Tuning a minibinder against a NAC domain protein

The target is a NAC domain-containing protein from the fabid group of plants, and the sequence may cover only one domain. The binder is a small protein built on two helices.

Target sequence: MGDDSVNLPPGFRFCPTDEELVLHFLYRKASLLPCHPNIIPDLDLCLHDPWDFINGKTLSSGSTFYFFSKVTENRFTKKGYWMDLDNDEPVLTSAGKKVGIKKHLVFYIGQAPEGYETAWIMQEYHLCNYGVSGAFNNRRVKRKVLLRPYQMGFMPSS

Starting binder: MEENLTKEEKIKRFDEYIKKHKEYIEEAKKEIENASEEEKEMLEANLELSESIMERQIKDFKEEIK

The two are predicted to dock like this:
Amino acid sequence: MGDDSVNLPPGFRFCPTDEELVLHFLYRKASLLPCHPNIIPDLDLCLHDPWDFINGKTLSSGSTFYFFSKVTENRFTKKGYWMDLDNDEPVLTSAGKKVGIKKHLVFYIGQAPEGYETAWIMQEYHLCNYGVSGAFNNRRVKRKVLLRPYQMGFMPSS
Amino acid sequence: MEENLTKEEKIKRFDEYIKKHKEYIEEAKKEIENASEEEKEMLEANLELSESIMERQIKDFKEEIK
């Protein structure tokens, strides 16, 4: 009975689409605009191994976790590294406009290139460039990504 | 794990959440009024998603409290 856990409000189901993750959550975070709900925390990716998310301070929904992090060139952690699968997908609006990029990564334990593949998958969302005029013309858009790791507990296909 | 909240308490907490989301939507509309033409398209798409999120959350809550 862990009573100090952070619970979502009753009736709150956090199941965002890729479009919502990019256009609502990431866009407003990167633009320094208020966001509601404001429930996705910042976390430094390099300071955490993926099993730390299970009892950590990330937002979790089902078996998926959510946090913002700074853009980094490498993805090493204490016990391993995230390897980019180089299988990027565009994130599109319902009208077909590209608003972001979704990357896929897998976590390996050990040192590259000799690590051991785990069942930890990462979806990493990037915002496409947009103009910054108007209310934000004196501010830089912060370089942030939204990270969605999850552990594949069962693989019924592939 | 079952929740200890009564149905009335769940409804009250959900109504408070939706009230805050509606306040957020009104502020987002003001952002659009003050935005450049380049930003306006993105902010309008963002606002539409915010309204869609609220509609989905209301639907899901109604199913939960049945």
């Amino acid at each position: 009975m862990g009573d100090d856990s952070v619970n979502l409000p009753p009736g709150f189901r956090f199941c965002p689409t890729d479009e919502e993750l990019v256009l609502h959550f990431l866009y407003r975070k990167a633009s320094l605009l208020p966001c509601h709900p404001n429930i996705i925390p910042d976390l430094d990716l390099c300071l955490h191994d993926p099993w730390d998310f299970i009892n950590g301070k990330t937002l979790s929904s089902g078996s998926t976790f959510y946090f913002f992090s700074k853009v980094t060139e490498n993805r090493f952690t204490k016990k391993g590294y995230w390897m980019d699968l180089d299988n990027d997908e565009p994130v599109l609006t319902s009208a077909g406009k590209k608003v972001g990029i979704k990357k896929h990564l897998v976590f390996y334990i050990g040192q590259a290139p000799e690590g051991y593949e785990t069942a930890w998958i990462m979806q990493e969302y990037h915002l496409c460039n947009y103009g910054v005029s108007g209310a934000f013309n004196n501010r830089r858009v912060k370089r942030k990504v939204l990270l969605r790791p999850y552990q594949m507990g069962f693989m019924p296909s592939s | 794990m079952e929740e200890n909240l009564t149905k009335e308490e769940k409804i009250k907490r959900f109504d408070e959440y939706i009230k805050k989301h509606k306040e957020y939507i009104e502020e987002a509309k003001k952002e659009i009024e003050n935005a450049s033409e380049e930003e306006k398209e993105m902010l309008e798409a963002n606002l539409e998603l915010s309204e869609s999120i609220m509609e989905r959350q209301i639907k899901d809550f109604k199913e939960e409290i049945k």

The site combines a target loop around Pro10, Phe12 and Arg13, a helix running through Glu20, Leu23, His24 and Arg28, and another loop around His36. All structures and changes in binding described here are computed, not measured. Each step mutates the template, meaning the best design so far. Mutations are always in the binder, and the residues they touch are the target's.

Q: Tyrosine 24, in the first helix, packs against the target's His24, Arg28, Cys35 and His36 and hydrogen-bonds to Arg28. Phenylalanine 61, in the second, rests on Pro10. What affinity change is expected from tyrosine 24 to glutamine plus phenylalanine 61 to proline?

A: A large predicted decrease, with no reliable bound structure. Two aromatic contacts are given up and proline tends to break helices, so either mutation could be responsible.

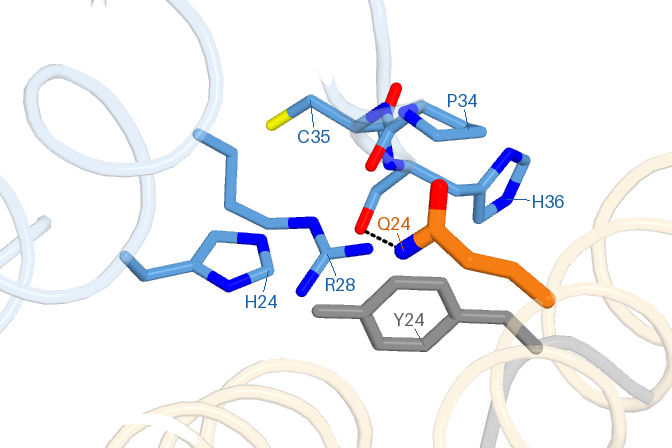
Tyrosine 24 to glutamine near the target's His24, Arg28 and His36, with the old side chain gray, the new one orange and target residues blue. Here and below, any dashes link polar atoms that lie close in one sampled model; some don't hold up in repeat predictions, and the text doesn't count them.

Q: Glutamate 31, in the first helix, forms a salt bridge with Arg28, and leucine 49, in the second, lies against Glu19, Glu20 and Leu23. What would you expect from glutamate 31 to valine with leucine 49 to asparagine?

A: Expect much weaker binding. The binder cannot be placed with confidence, perhaps because valine cannot pair with arginine and asparagine offers little nonpolar surface.

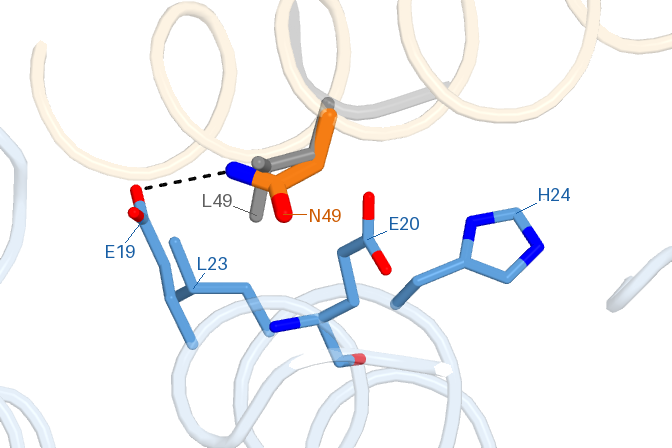
Leucine 49 to asparagine beside the target's Glu19, Glu20 and Leu23.

Q: In the second helix, glutamate 39 grazes Ala135 and Phe136, while glutamine 57 packs on Phe12. If glutamate 39 to arginine and glutamine 57 to glutamate were the only differences, would predicted binding stay the same?

A: No, it would fall sharply. The arginine only brushes Tyr27, Leu33 and Asn138, position 57 still meets Phe12, and the binder's Ser50 loses its hydrogen bond to His24. Placing a charge against Phe12 may be costly, but the contacts hardly explain so large a drop.

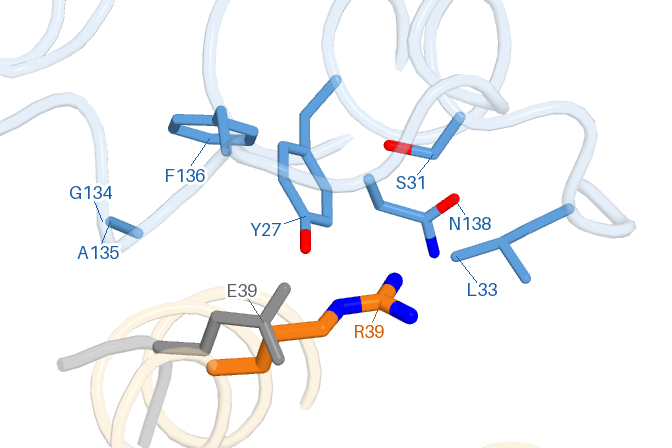
Glutamate 39 to arginine near the target's Tyr27, Leu33, Phe136 and Asn138.

Q: Phenylalanine 14, in the first helix, just reaches Pro10, and glutamate 31 pairs with Arg28. Is a variant with phenylalanine 14 to tyrosine and glutamate 31 to lysine predicted to bind better or worse?

A: Far worse, and no dependable complex emerges. Lysine would probably repel Arg28, though the added hydroxyl at 14 may contribute.

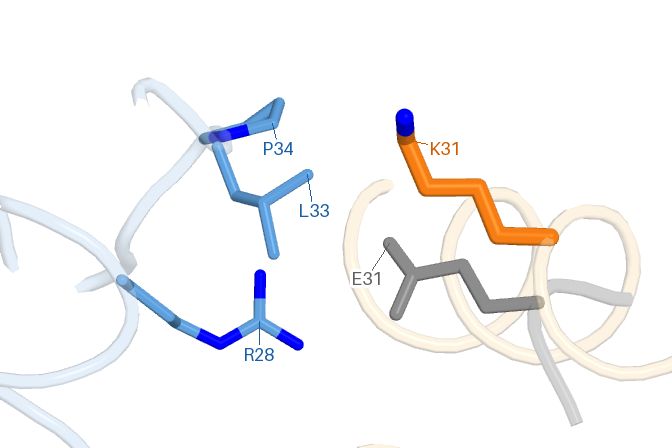
Glutamate 31 to lysine beside the target's Arg28, Leu33 and Pro34.

Q: Tyrosine 24 and glutamate 31 both hold Arg28, by a hydrogen bond and a salt bridge respectively. Should tyrosine 24 to histidine with glutamate 31 to valine count as a predicted gain?

A: No, it is a large predicted loss, and the binding position is again uncertain. Shorter side chains at both places plausibly leave Arg28 without these partners. The starting design remains the template.

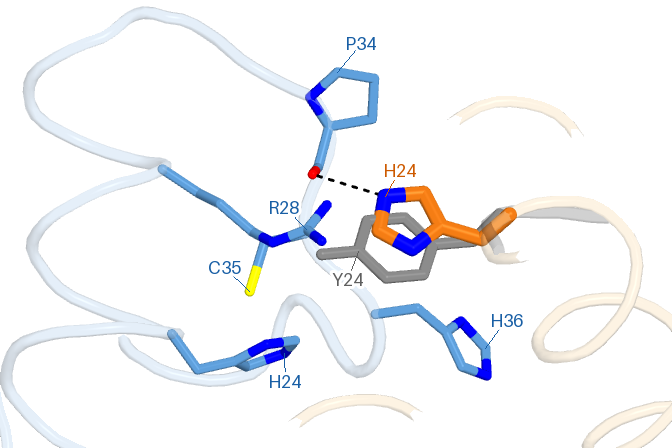
Tyrosine 24 to histidine among the target's His24, Arg28, Cys35 and His36.

Q: Tyrosine 17, in the first helix, packs on Phe12, His36 and Pro37. Asparagine 46, in the second, lies against Arg28 and hydrogen-bonds to it and to the Leu23 backbone. Would tyrosine 17 to phenylalanine with asparagine 46 to isoleucine hurt the modelled grip?

A: No, it is predicted to improve it, and both mutations enter the template. Phenylalanine keeps the old contacts and adds Pro9, while isoleucine packs on Leu23, Tyr27 and Arg28. Elsewhere, the binder's Lys20 gains a salt bridge to Asp4, but its His21 and Glu41 let go of His36 and Lys97. Nonpolar packing seems to outweigh the lost polar bonds, though the credit cannot be divided.

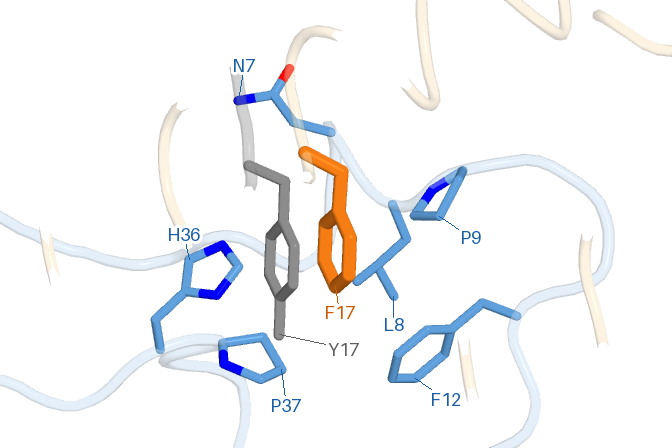
Tyrosine 17 to phenylalanine among the target's Pro9, Phe12, His36 and Pro37.

Q: Glutamate 2, in the opening loop, has no steady contact, and aspartate 60, in the second helix, lies against Arg13. What affinity change is expected from glutamate 2 to histidine plus aspartate 60 to phenylalanine?

A: A predicted increase, so both are carried forward. Histidine hydrogen-bonds to the Leu8 backbone and packs on Pro10, and phenylalanine covers Arg13 and Cys15. An aromatic ring suits arginine's flat face, and the pair probably helps by enlarging the interface.

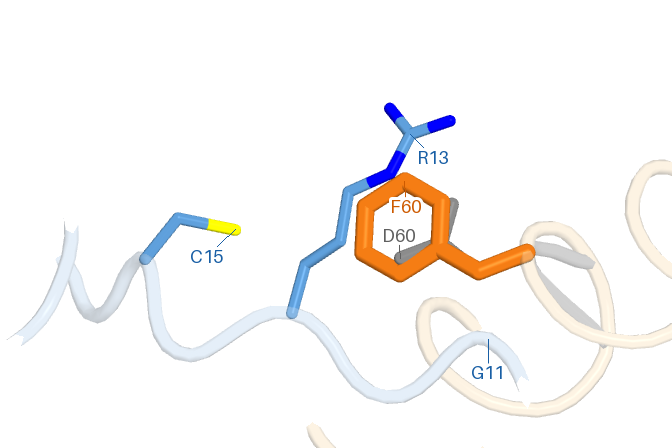
Aspartate 60 to phenylalanine beside the target's Arg13 and Cys15.

Q: In the second helix, glutamate 38 makes no lasting contact, while leucine 49 meets Glu19, Glu20 and Leu23. What would you expect from glutamate 38 to leucine with leucine 49 to methionine?

A: Expect weaker binding. Position 38 stays unengaged and methionine keeps the same partners, but the binder's Ile53 slips off Phe25. The more flexible methionine may fit less snugly.

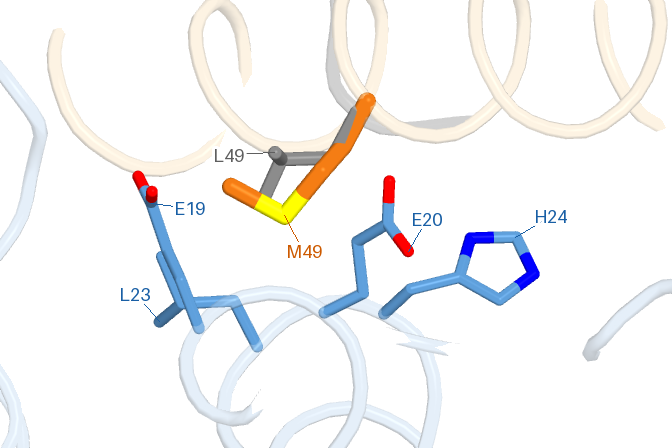
Leucine 49 to methionine beside the target's Glu19, Glu20 and Leu23.

Q: Arginine 13, in the first helix, hydrogen-bonds to the Leu8 backbone and packs on Pro10. Phenylalanine 17 touches Pro9, Phe12, His36 and Pro37. With arginine 13 to methionine and phenylalanine 17 to valine, would predicted binding stay the same?

A: No, it would drop steeply. Methionine keeps Pro10 but loses the hydrogen bond. Valine packs only on Pro9, although its backbone bonds to His36, and it is probably too small to bridge the two target loops.

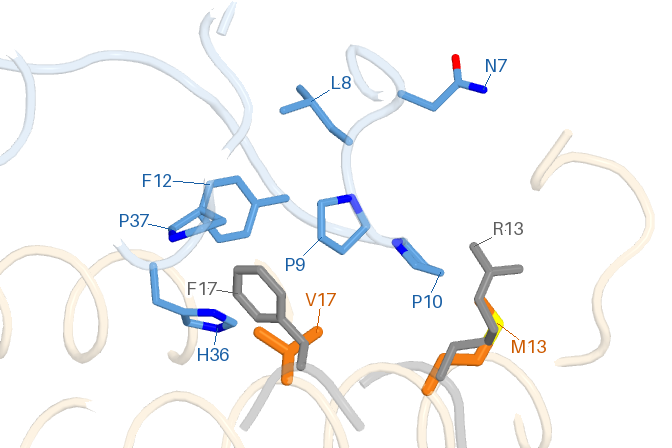
Phenylalanine 17 to valine and arginine 13 to methionine near the target's Leu8, Pro9, Pro10 and Phe12.

Q: Phenylalanine 14 now packs on Pro9, and glutamate 39 has no steady partner. Is a variant with phenylalanine 14 to leucine and glutamate 39 to leucine predicted to bind better or worse?

A: Neither, it is about the same, and the template is unchanged. Leucine 14 keeps Pro9 and leucine 39 picks up Phe136, while the binder's Tyr24 loses Pro34. These positions may be tolerant, or small effects may cancel.

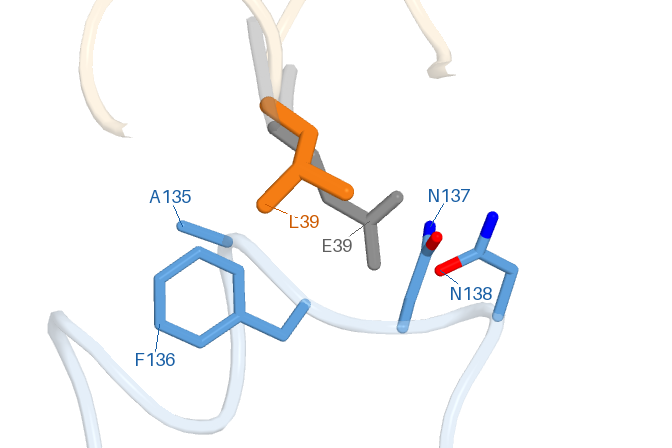
Glutamate 39 to leucine near the target's Ala135, Phe136 and Asn138.

Q: Lysine 20, in the first helix, packs on His36. Tyrosine 24 hydrogen-bonds to Arg28 and packs on it, His24, Pro34, Cys35 and His36. Should lysine 20 to asparagine with tyrosine 24 to tryptophan count as a predicted gain?

A: No, predicted binding falls. Asparagine scarcely reaches His36. Tryptophan keeps the packing but hydrogen-bonds to the Pro34 backbone instead of Arg28, which suggests that tyrosine's hydroxyl, lysine's length or both matter.

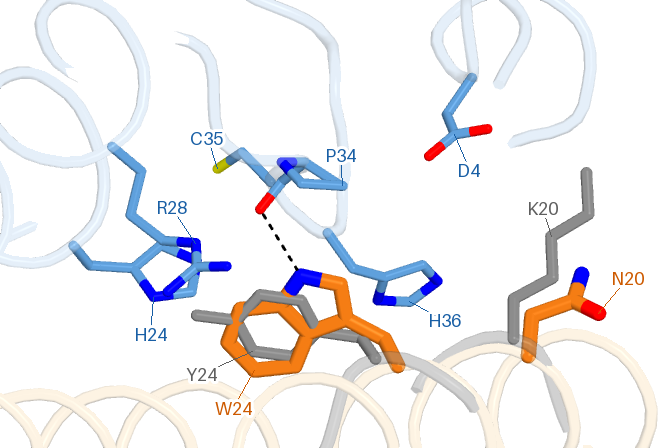
Tyrosine 24 to tryptophan and lysine 20 to asparagine near the target's Arg28, Pro34 and His36.

Q: Histidine 2 holds the Leu8 backbone and Pro10, and phenylalanine 17 spans Pro9, Phe12, His36 and Pro37. Would histidine 2 to asparagine with phenylalanine 17 to tyrosine hurt the modelled grip?

A: Yes, it is predicted to weaken it. Asparagine finds no stable contact and tyrosine loses Pro37. The binder's His21 regains His36, but apparently that does not compensate.

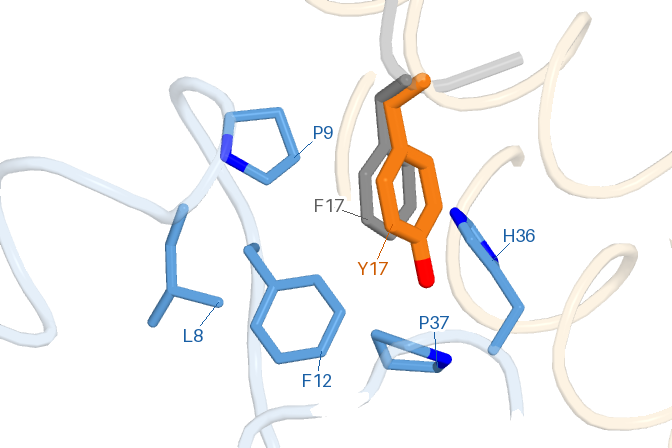
Phenylalanine 17 to tyrosine among the target's Pro9, Phe12, His36 and Pro37.

Q: Histidine 21, in the first helix, only skims His36, and isoleucine 46 packs on Leu23, Tyr27 and Arg28. What affinity change is expected from histidine 21 to phenylalanine plus isoleucine 46 to methionine?

A: A large predicted decrease. Phenylalanine packs on His36 and methionine keeps the same neighbors, so the contacts do not account for it.

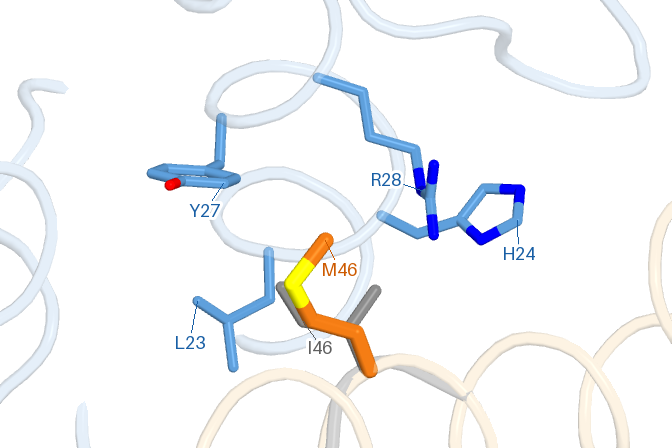
Isoleucine 46 to methionine beside the target's Leu23, Tyr27 and Arg28.

Q: Histidine 21 sits at the edge of His36, and phenylalanine 60 covers Arg13 and Cys15. What would you expect from histidine 21 to phenylalanine with phenylalanine 60 to tyrosine?

A: Expect weaker binding. The new ring at 21 reaches His24, His36 and Pro37, but tyrosine 60 loses Cys15. A hydroxyl may suit that spot poorly, or position 21 may be crowded.

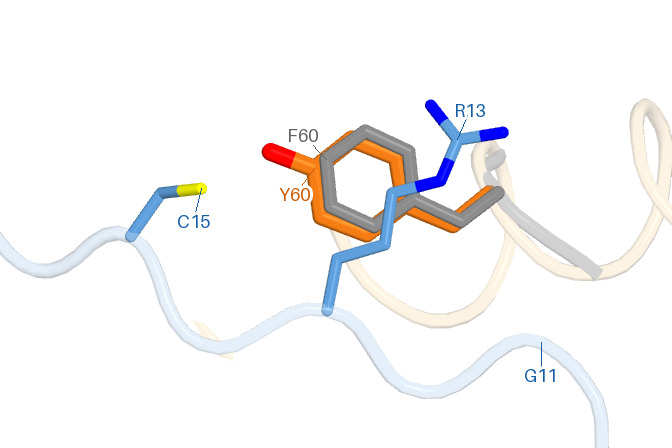
Phenylalanine 60 to tyrosine beside the target's Arg13 and Cys15.

Q: Methionine 42, in the second helix, packs on Leu23 and Phe136, and phenylalanine 60 on Arg13 and Cys15. With methionine 42 to leucine and phenylalanine 60 to glutamate, would predicted binding stay the same?

A: No, it would decrease. Leucine trades both partners for Tyr27, and glutamate forms a salt bridge with Arg13 but leaves Cys15. The charge pair seemingly cannot repay the packing lost across both positions.

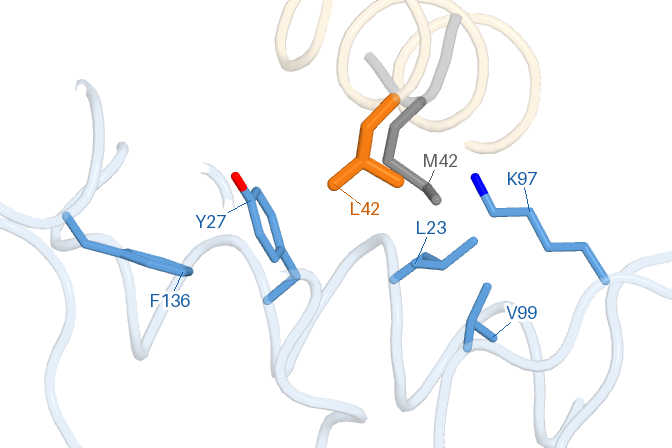
Methionine 42 to leucine near the target's Leu23, Tyr27 and Phe136.

Q: Phenylalanine 17 touches Pro9, Phe12, His36 and Pro37, while histidine 21 grazes His36. Is a variant with phenylalanine 17 to tyrosine and histidine 21 to phenylalanine predicted to bind better or worse?

A: Worse. Position 21 packs on His36, but tyrosine 17 retains only Pro9 and Phe12, so the two rings may compete for space. Every variant with phenylalanine at 21 fares worse, although it is never tried alone.

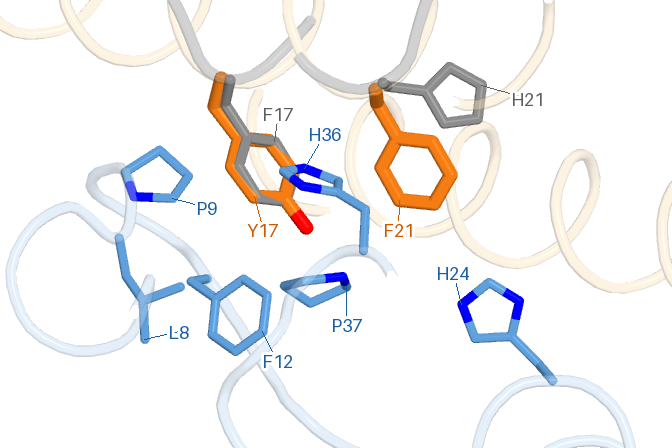
Phenylalanine 17 to tyrosine and histidine 21 to phenylalanine near the target's Phe12, His36 and Pro37.

The best design is the template from the seventh step, with glutamate 2 to histidine, tyrosine 17 to phenylalanine, asparagine 46 to isoleucine and aspartate 60 to phenylalanine. It is predicted to bind far better than the start, through a confidently modelled interface.

Final binder: MHENLTKEEKIKRFDEFIKKHKEYIEEAKKEIENASEEEKEMLEAILELSESIMERQIKFFKEEIK

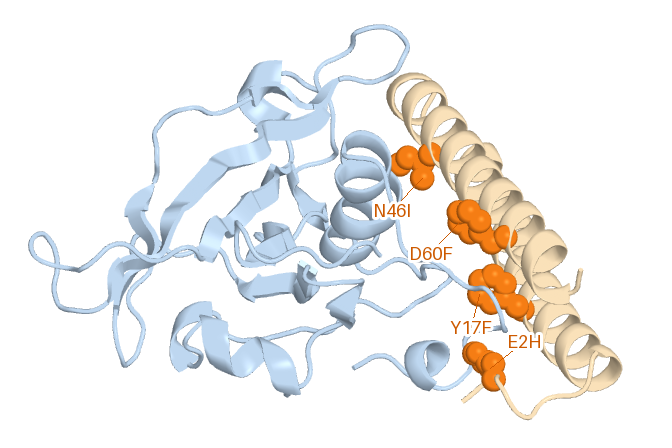
The final complex, with the target pale blue, the binder pale orange and side chains that differ from the start as orange spheres.

Because the mutations come in pairs, lessons about single positions are inferences. The predictions favor close nonpolar packing: phenylalanine at binder position 17 between the target's Phe12 and Pro37, isoleucine at 46 against Leu23 and Tyr27, phenylalanine at 60 over Arg13 and Cys15, and methionine at 42 and leucine at 49 around Leu23. They also favor keeping polar anchors, with the binder's Tyr24 and Glu31 holding Arg28, and its His2 and Arg13 holding the Leu8 backbone.

The predictions disfavor a small or hydroxyl-bearing side chain at 17, methionine at 46 or 49, phenylalanine at 21, proline in the second helix, and anything that deprives the target's Arg28 of those anchors.